Redesigning a minibinder for a bacterial PII-like protein

The target was a PII-like signaling protein from bacteria. Its binding site lay mostly along beta strands and the adjoining loops.

Target sequence: MHGYQLTFFTQQDRSHKGLPVAKWLVEQARDIGIGGATLIPAAEGYGHDRRLRSVHFFELADQPLQVTMAVSEMEAERLFARIKEEGVNVFFVKTPIEFGMTGEL

Starting minibinder, 88 residues: SILLYRLRVPPAIAIDPKGERVLQETIFDVYDNGDGTRTYTATIRQYSLEGELLVEIVETATADKDEEDDGDVLARIHAKAVAELEKQ

Predicted complex (target, then binder):
């Protein structure tokens, strides 16, 4: 089917209603009936130049997280409507894709 | 400058406006400049399904880390990269 890959980028210490924004997004996707969402620790950087020793605790609290999902247009509309209703500000990338189950080919 | 982190949109077979399939990757890099500013890079690459690089767009910005949130800067340069991609 045609739809979108949604990728949301947030941080471990960004919260909404007592949840990290990433976890809140996964719960909204589940409630809407989106087939799956993946929570990924998103950093590949190495602020591990040996000179970054003093900032490691802040980096752990601020660790980038991402949530990715494949959605129909209707599912995307429902999810973004909830994000807007709740006033959540989150960086996202939306990519048009084709996705499905191989058993339905 | 020092790379603080890299973000990747998972690579996908994307559908272009003409309905043609391309392999697309999107990468964001965030650098600490050591002077209270950060440099941000958004890279979009599209490949043919045979692996030939068709398009590479790179957008960059520098911003004060205490005046702008990383996500807002990344959204801005990503929008620029998409606009440039659409001219291709």
């Amino acid at each position: 089917m045609h739809g979108y890959q949604l990728t949301f980028f947030t941080q471990q210490d960004r919260s909404h209603k007592g949840l990290p924004v990433a976890k809140w997004l996964v719960e909204q996707a589940r409630d809407i009936g989106i087939g799956g969402a993946t929570l990924i620790p998103a950093a590949e950087g190495y602020g591990h130049d040996r000179r970054l020793r003093s900032v490691h605790f802040f980096e752990l609290a601020d660790q980038p997280l991402q949530v990715t999902m494949a959605v129909s247009e209707m599912e995307a509309e429902r999810l973004f409507a909830r994000i807007k209703e709740e006033g959540v500000n989150v960086f996202f990338v939306k990519t048009p894709i084709e996705f499905g189950m191989t058993g339905e080919l | 400058s020092i790379l603080l982190y890299r973000l990747r949109v998972p690579p996908a077979i994307a559908i272009d406006p003409k309905g043609e399939r391309v392999l697309q990757e999107t990468i964001f890099d965030v650098y600490d400049n050591g002077d209270g500013t950060r440099t941000y890079t958004a890279t979009i690459r599209q490949y043919s399904l045979e692996g030939e690089l068709l398009v590479e767009i790179v957008e960059t910005a520098t911003a004060d880390k205490d005046e702008e949130d990383d996500g807002d800067v990344l959204a801005r340069i990503h929008a620029k990269a998409v606009a440039e991609l659409e001219k291709q």

At the start, the binder's first strand and the loop after it ran past target Glu44, Gln66, Gln5 and Pro96, while its second strand and helix covered the hydrophobic side chains of target Phe9, Phe91 and Val93. Every structure and binding outcome here came from prediction, not measurement.

Each variant was made from the best binder so far, called the reference, and compared with it. Changes were carried forward only when a variant became the new reference.

1. Ala12His + Ile13Trp enlarged two binder loop residues that only grazed the target, the first at Gln5 and Ile97, the second at Pro96, Ile97 and Glu98. With this pair, the modelled complex seemed far more loosely bound. No reliable binding arrangement emerged. The loop may have lacked room for the rings, though neither change could be singled out.

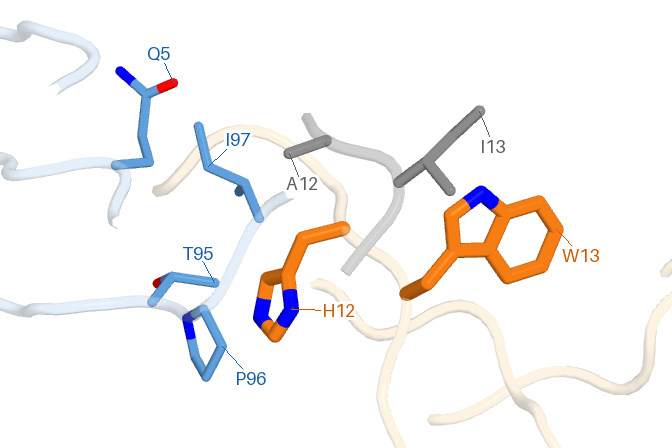
Ala12His + Ile13Trp near target Gln5, Thr95, Pro96 and Ile97, with old side chains gray, new ones orange and target residues blue. Each close-up shows one of several predicted models, with close polar atoms joined by dashes; some don't hold up in repeat predictions, and the text doesn't count them.

2. Gly71Phe added a ring to the binder's helix, where glycine had scarcely reached target Phe91. The variant was predicted to bind far better and became the reference. Phe71 lay against target Phe9, Thr10, Gln11, Arg14 and Phe91, probably filling an empty space beside the aromatic patch. Binder Tyr5 also reached target Ala43, and binder Val9 reached target Thr7.

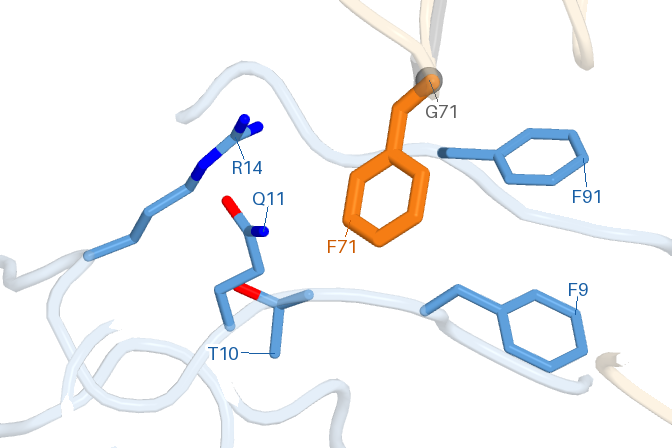
Gly71Phe with target Phe9, Thr10, Gln11, Arg14 and Phe91.

3. Leu7Phe changed a residue in the binder's first strand that rested on target Phe9, Ala42, Ala43 and Pro64. The prediction flagged it as probably looser than the reference. The ring traded target Ala43 for Leu65 and Gln66, and binder Arg6 moved its backbone hydrogen bond from target Glu44 to Ala43. The strand apparently shifted, at a cost the ring alone did not repay.

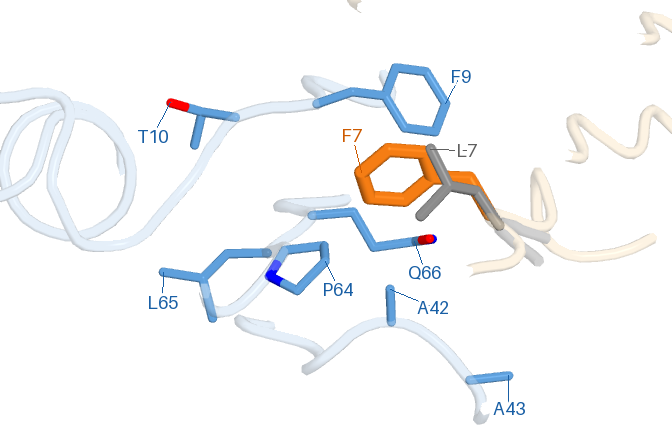
Leu7Phe with target Phe9, Ala42, Ala43, Pro64, Leu65 and Gln66.

4. Phe28Arg replaced a ring on the binder's second strand that covered target Phe9, Phe91 and Val93. With arginine there, the computed complex seemed much more loosely bound. The binder could no longer be placed with confidence, likely because a charge is costly to bury against so hydrophobic a surface.

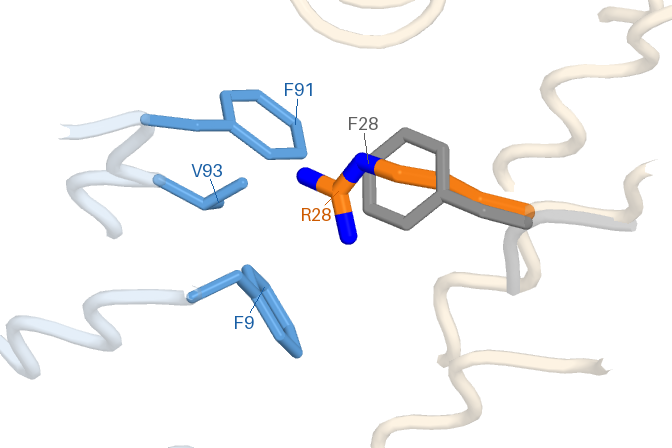
Phe28Arg, laid onto the reference's pose, with target Phe9, Phe91 and Val93.

5. Arg6Asn altered the binder strand residue whose backbone hydrogen-bonded to that of target Glu44. The variant was expected to bind worse. Asn6 held no consistent contact, and binder Tyr5 and Leu7 both left target Ala43. Asparagine tends to suit strands less well than arginine, which may have unsettled this stretch.

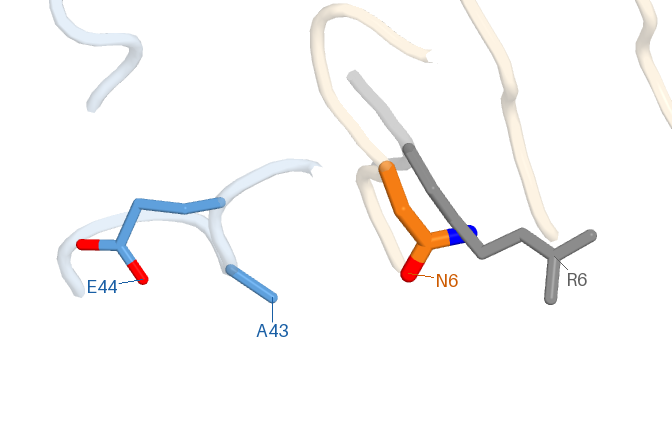
Arg6Asn beside target Ala43 and Glu44.

6. Asp69Lys reversed the charge of a binder loop residue that formed a salt bridge with target Arg14. It was flagged as probably looser than the reference in the prediction. The bridge vanished, and binder Phe71 also lost touch with that arginine. Repulsion between two positive side chains was the likely cause.

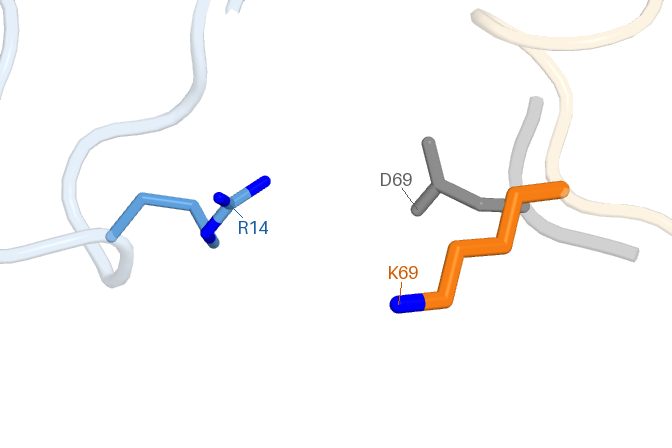
Asp69Lys beside target Arg14.

7. Leu7Phe + Ile15Phe changed the binder leucine by target Phe9 and Pro64, and a loop isoleucine that touched target Pro96 and Ile97 and hydrogen-bonded to the proline's backbone. With both rings, the modelled complex seemed more loosely bound. Phe7 reached target Gln66, but Phe15 only leaned on target Pro96, and binder positions 6 and 15 lost their backbone bonds. Those losses may have outweighed the added surface.

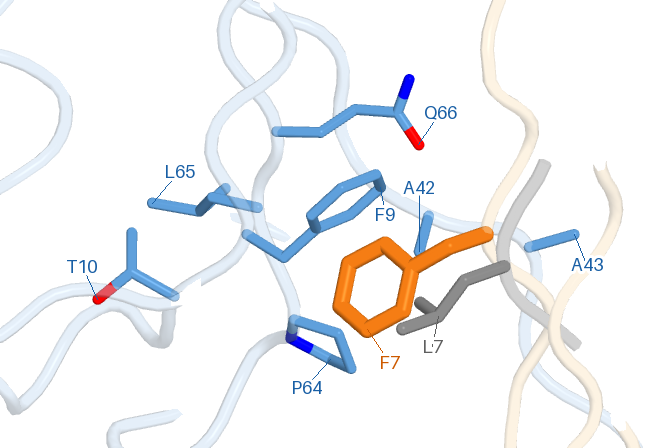
Leu7Phe, one change of the pair, with target Phe9, Ala42, Pro64 and Gln66.

8. Ile2Leu reshaped a residue near the binder's N-terminus that brushed target Tyr46, His48 and Arg53. The variant was predicted to bind about equally well and was not kept. Leu2 settled against target Gly47, presumably too small a difference to matter.

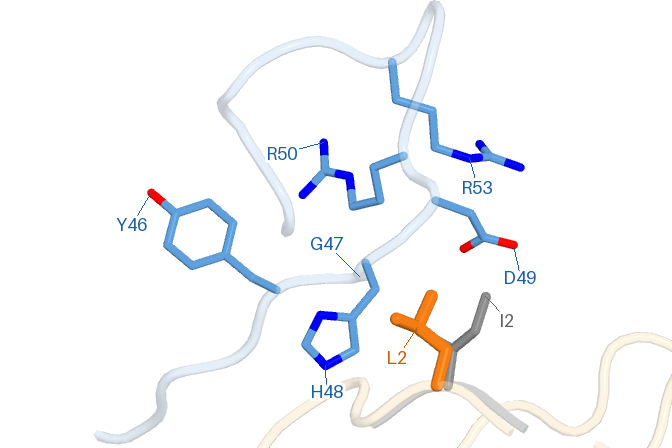
Ile2Leu with target Tyr46, Gly47, His48 and Arg53.

9. Val9Leu + Ile15Phe enlarged two binder loop residues, one on target Thr7, Phe9 and Val93, the other on target Pro96 and Ile97. The prediction marked the pair as probably far looser than the reference. Leu9 touched the same partners as valine had. Phe15 reached target His2 but again lacked the backbone bond to target Pro96, a plausible contributor, although the two changes were not separated here.

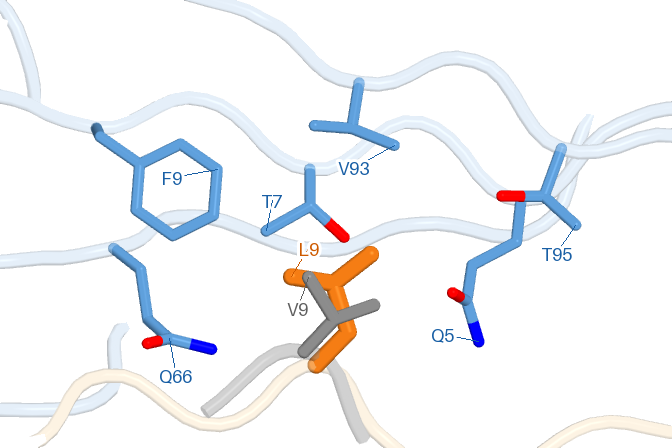
Val9Leu, one change of the pair, with target Thr7, Phe9 and Val93.

10. Ile15Leu changed the branching of the binder residue on target Pro96 and Ile97. With leucine, the modelled complex seemed just as tightly bound, so the reference stood. Leu15 kept both contacts and the backbone bond, and added target His2. A side chain of similar size apparently left the backbone in place.

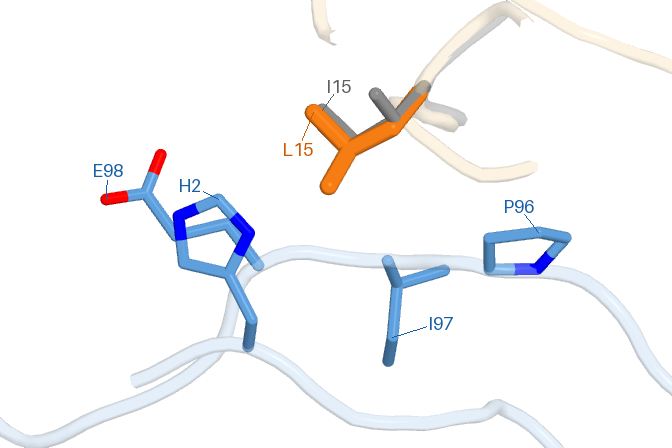
Ile15Leu with target His2, Pro96, Ile97 and Glu98.

11. Ala14Phe + Asp69Glu changed a binder alanine that skimmed target Thr95, Pro96 and Ile97, and lengthened the acid paired with target Arg14. The variant was computed to bind far worse. Phe14 met target Pro96 and the salt bridge survived, while binder Val9 left target Thr7 and binder Pro10 traded target Thr68 for Gln5. The loop may have been displaced, but either change could have been responsible.

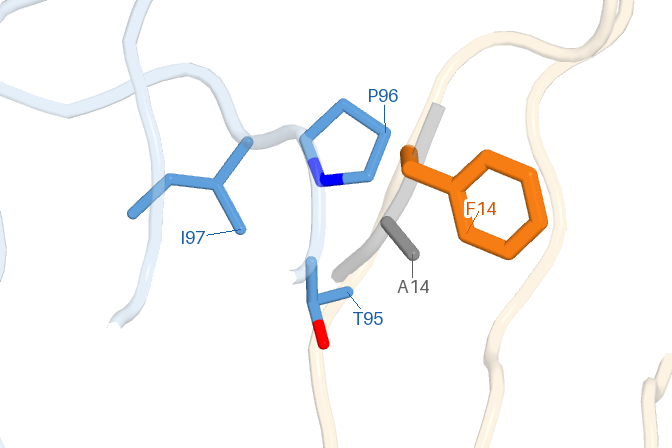
Ala14Phe with target Thr95, Pro96 and Ile97.

12. Tyr5Thr + Ile15Ala shortened two binder side chains, one on target Ala43 and Phe58, the other on target Pro96 and Ile97. The pair was flagged in the prediction as probably looser. Thr5 made only glancing contacts, and Ala15 kept its backbone bond but lost target Ile97. Less buried surface at either position could have explained it.

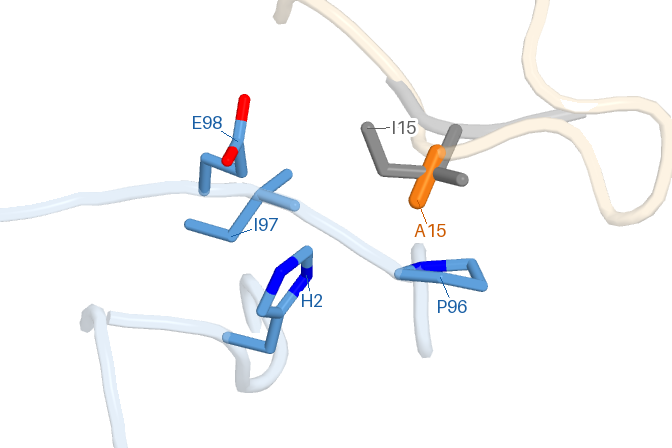
Ile15Ala with target His2, Pro96, Ile97 and Glu98.

13. Leu7Phe + Ala14Pro changed the binder leucine on target Phe9, Ala42, Ala43 and Pro64, and the alanine hovering near target Thr95. With these, the predicted complex seemed more tightly bound, and both entered the reference. Phe7 sat as in variant 3, Pro14 pressed on target Thr95, and binder Ile15 gained target Glu98. Only the proline distinguished this from variant 3, so it made the difference, perhaps by stiffening the loop. Whether Phe7 was needed remained unknown.

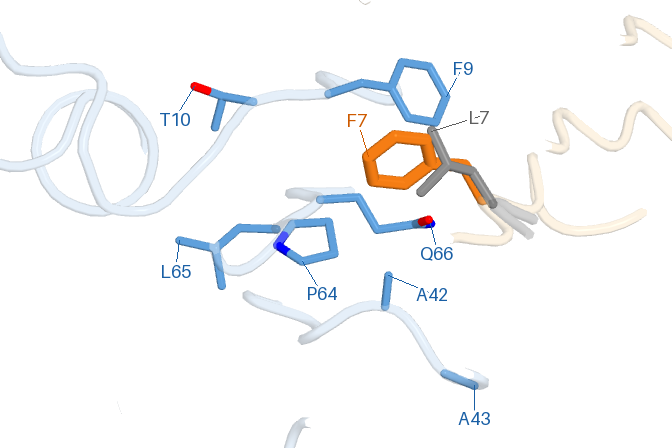
Leu7Phe, one change of the pair, with target Phe9, Ala42, Pro64, Leu65 and Gln66.

14. Ala12His enlarged a binder loop residue in faint contact with target Gln5, Thr95 and Ile97. The variant was expected to bind far worse. His12 took over target Thr95 from binder Pro14, and binder Ile15 lost its backbone bond to target Pro96. The ring seemed to pry the loop away, consistent with variant 1.

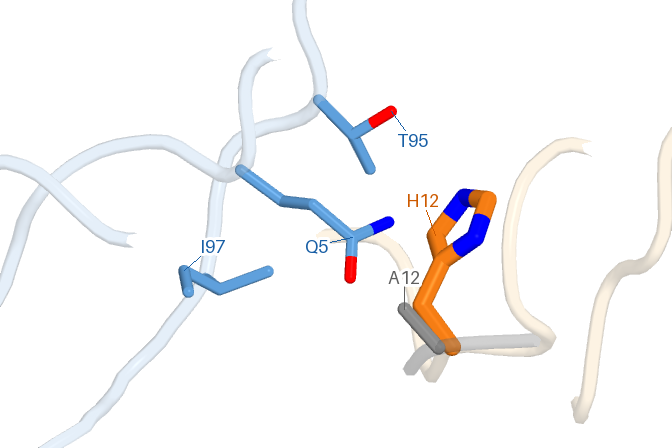
Ala12His with target Gln5, Thr95 and Ile97.

15. Pro10Asp replaced a binder proline that lay against target Gln5 and hydrogen-bonded to it through the backbone. The prediction flagged it as probably looser than the reference. Asp10 kept the bond but lost the packing, suggesting that proline's nonpolar ring or its rigidity mattered.

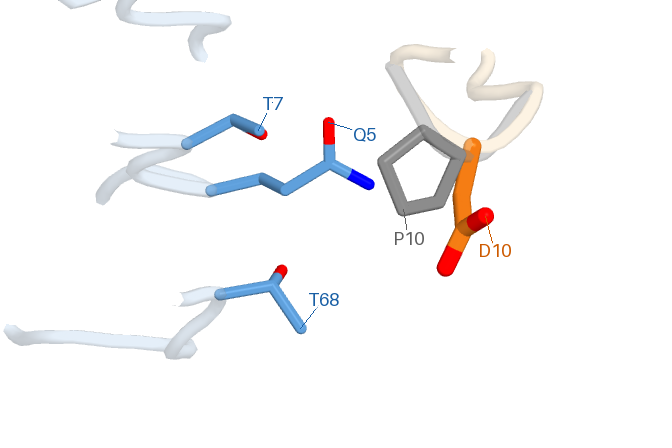
Pro10Asp with target Gln5, Thr7 and Thr68.

16. Val9Ser put a small polar group where the binder's valine now rested only on target Val93. With serine, the modelled complex seemed far more loosely bound. Ser9 hydrogen-bonded to target Gln5 and Thr7 but left Val93. Such bonds largely replace bonds to water, so they probably could not offset the lost hydrophobic contact.

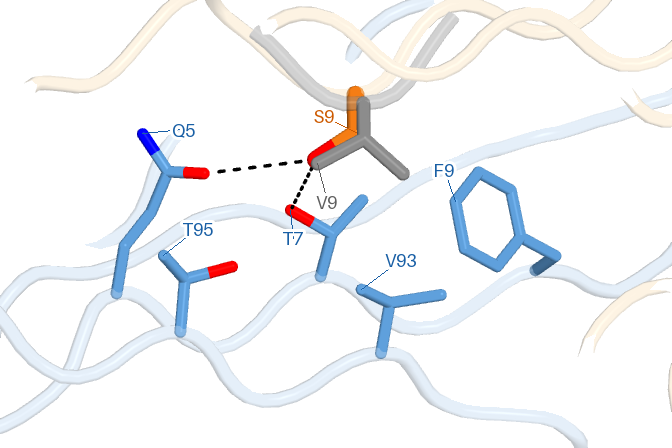
Val9Ser with target Gln5, Thr7, Phe9 and Val93.

17. Pro14Ala + Phe71Leu removed the binder's proline on target Thr95 and its ring on target Phe9, Thr10, Gln11, Arg14 and Phe91. The variant was predicted to bind far worse. Ala14 hardly reached the target, and Leu71 retained only target Phe9 and Thr10. Both losses may have contributed.

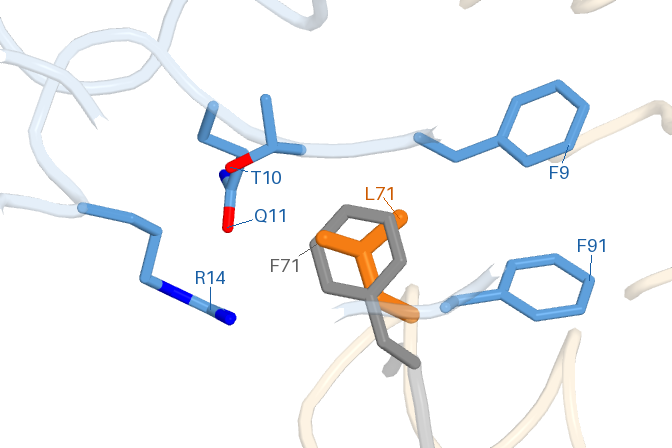
Phe71Leu with target Phe9, Thr10, Gln11, Arg14 and Phe91.

18. Val9Leu lengthened the binder side chain on target Val93. The prediction marked it as probably tighter, and it became the reference. Leu9 spanned target Thr7, Phe9 and Val93, although binder Phe71 left target Phe91. Leucine likely recovered contacts that valine no longer made. In variant 9 it had added no partners and had come with Ile15Phe.

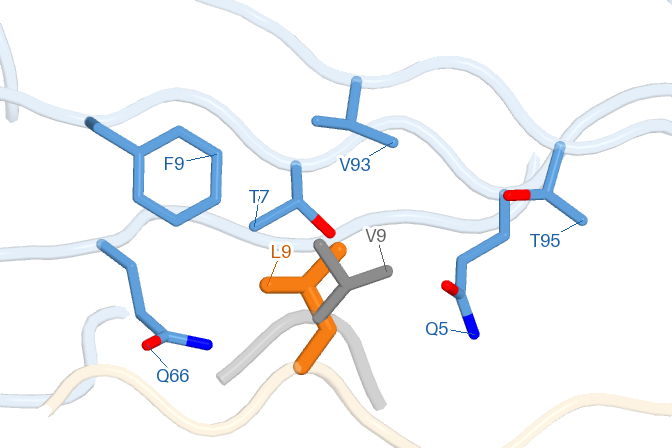
Val9Leu with target Thr7, Phe9 and Val93.

The best design carried Leu7Phe + Val9Leu + Ala14Pro + Gly71Phe. It was predicted to bind far better than the start, with a confidently modelled interface.

Final sequence: SILLYRFRLPPAIPIDPKGERVLQETIFDVYDNGDGTRTYTATIRQYSLEGELLVEIVETATADKDEEDDFDVLARIHAKAVAELEKQ

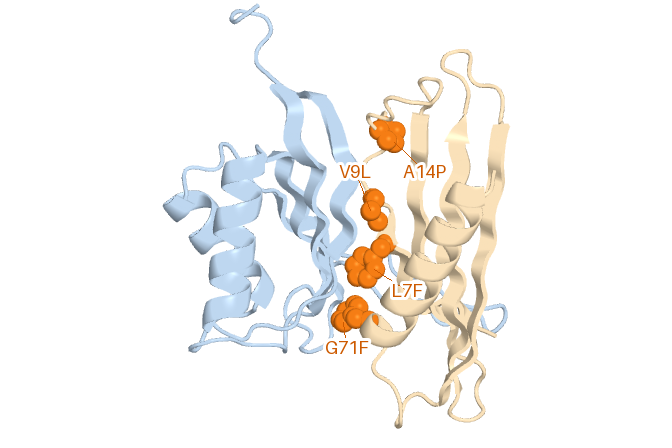
The whole final complex, with the target pale blue, the binder pale orange and side chains that differ from the start as orange spheres.

The predictions favored hydrophobic cover over target Phe9, Phe91 and Val93: phenylalanine at binder positions 28 and 71 and an aliphatic residue at 9, alongside the unchanged helix residues Leu74, Ala75 and His78. They also favored binder Asp69 opposite target Arg14, and arginine over asparagine at binder position 6. In the binder's loop, they preferred prolines at 10 and 14, a small residue at 12, and isoleucine or leucine at 15 with its backbone bonded to target Pro96. Binder Phe7 came out ahead only together with Pro14. The things to avoid were a charge at binder position 28, a small polar residue at 9, a positive charge at 69 and bulk at 12. Aromatic rings at 13, 14 and 15 also fared poorly, though each was tried only alongside another change.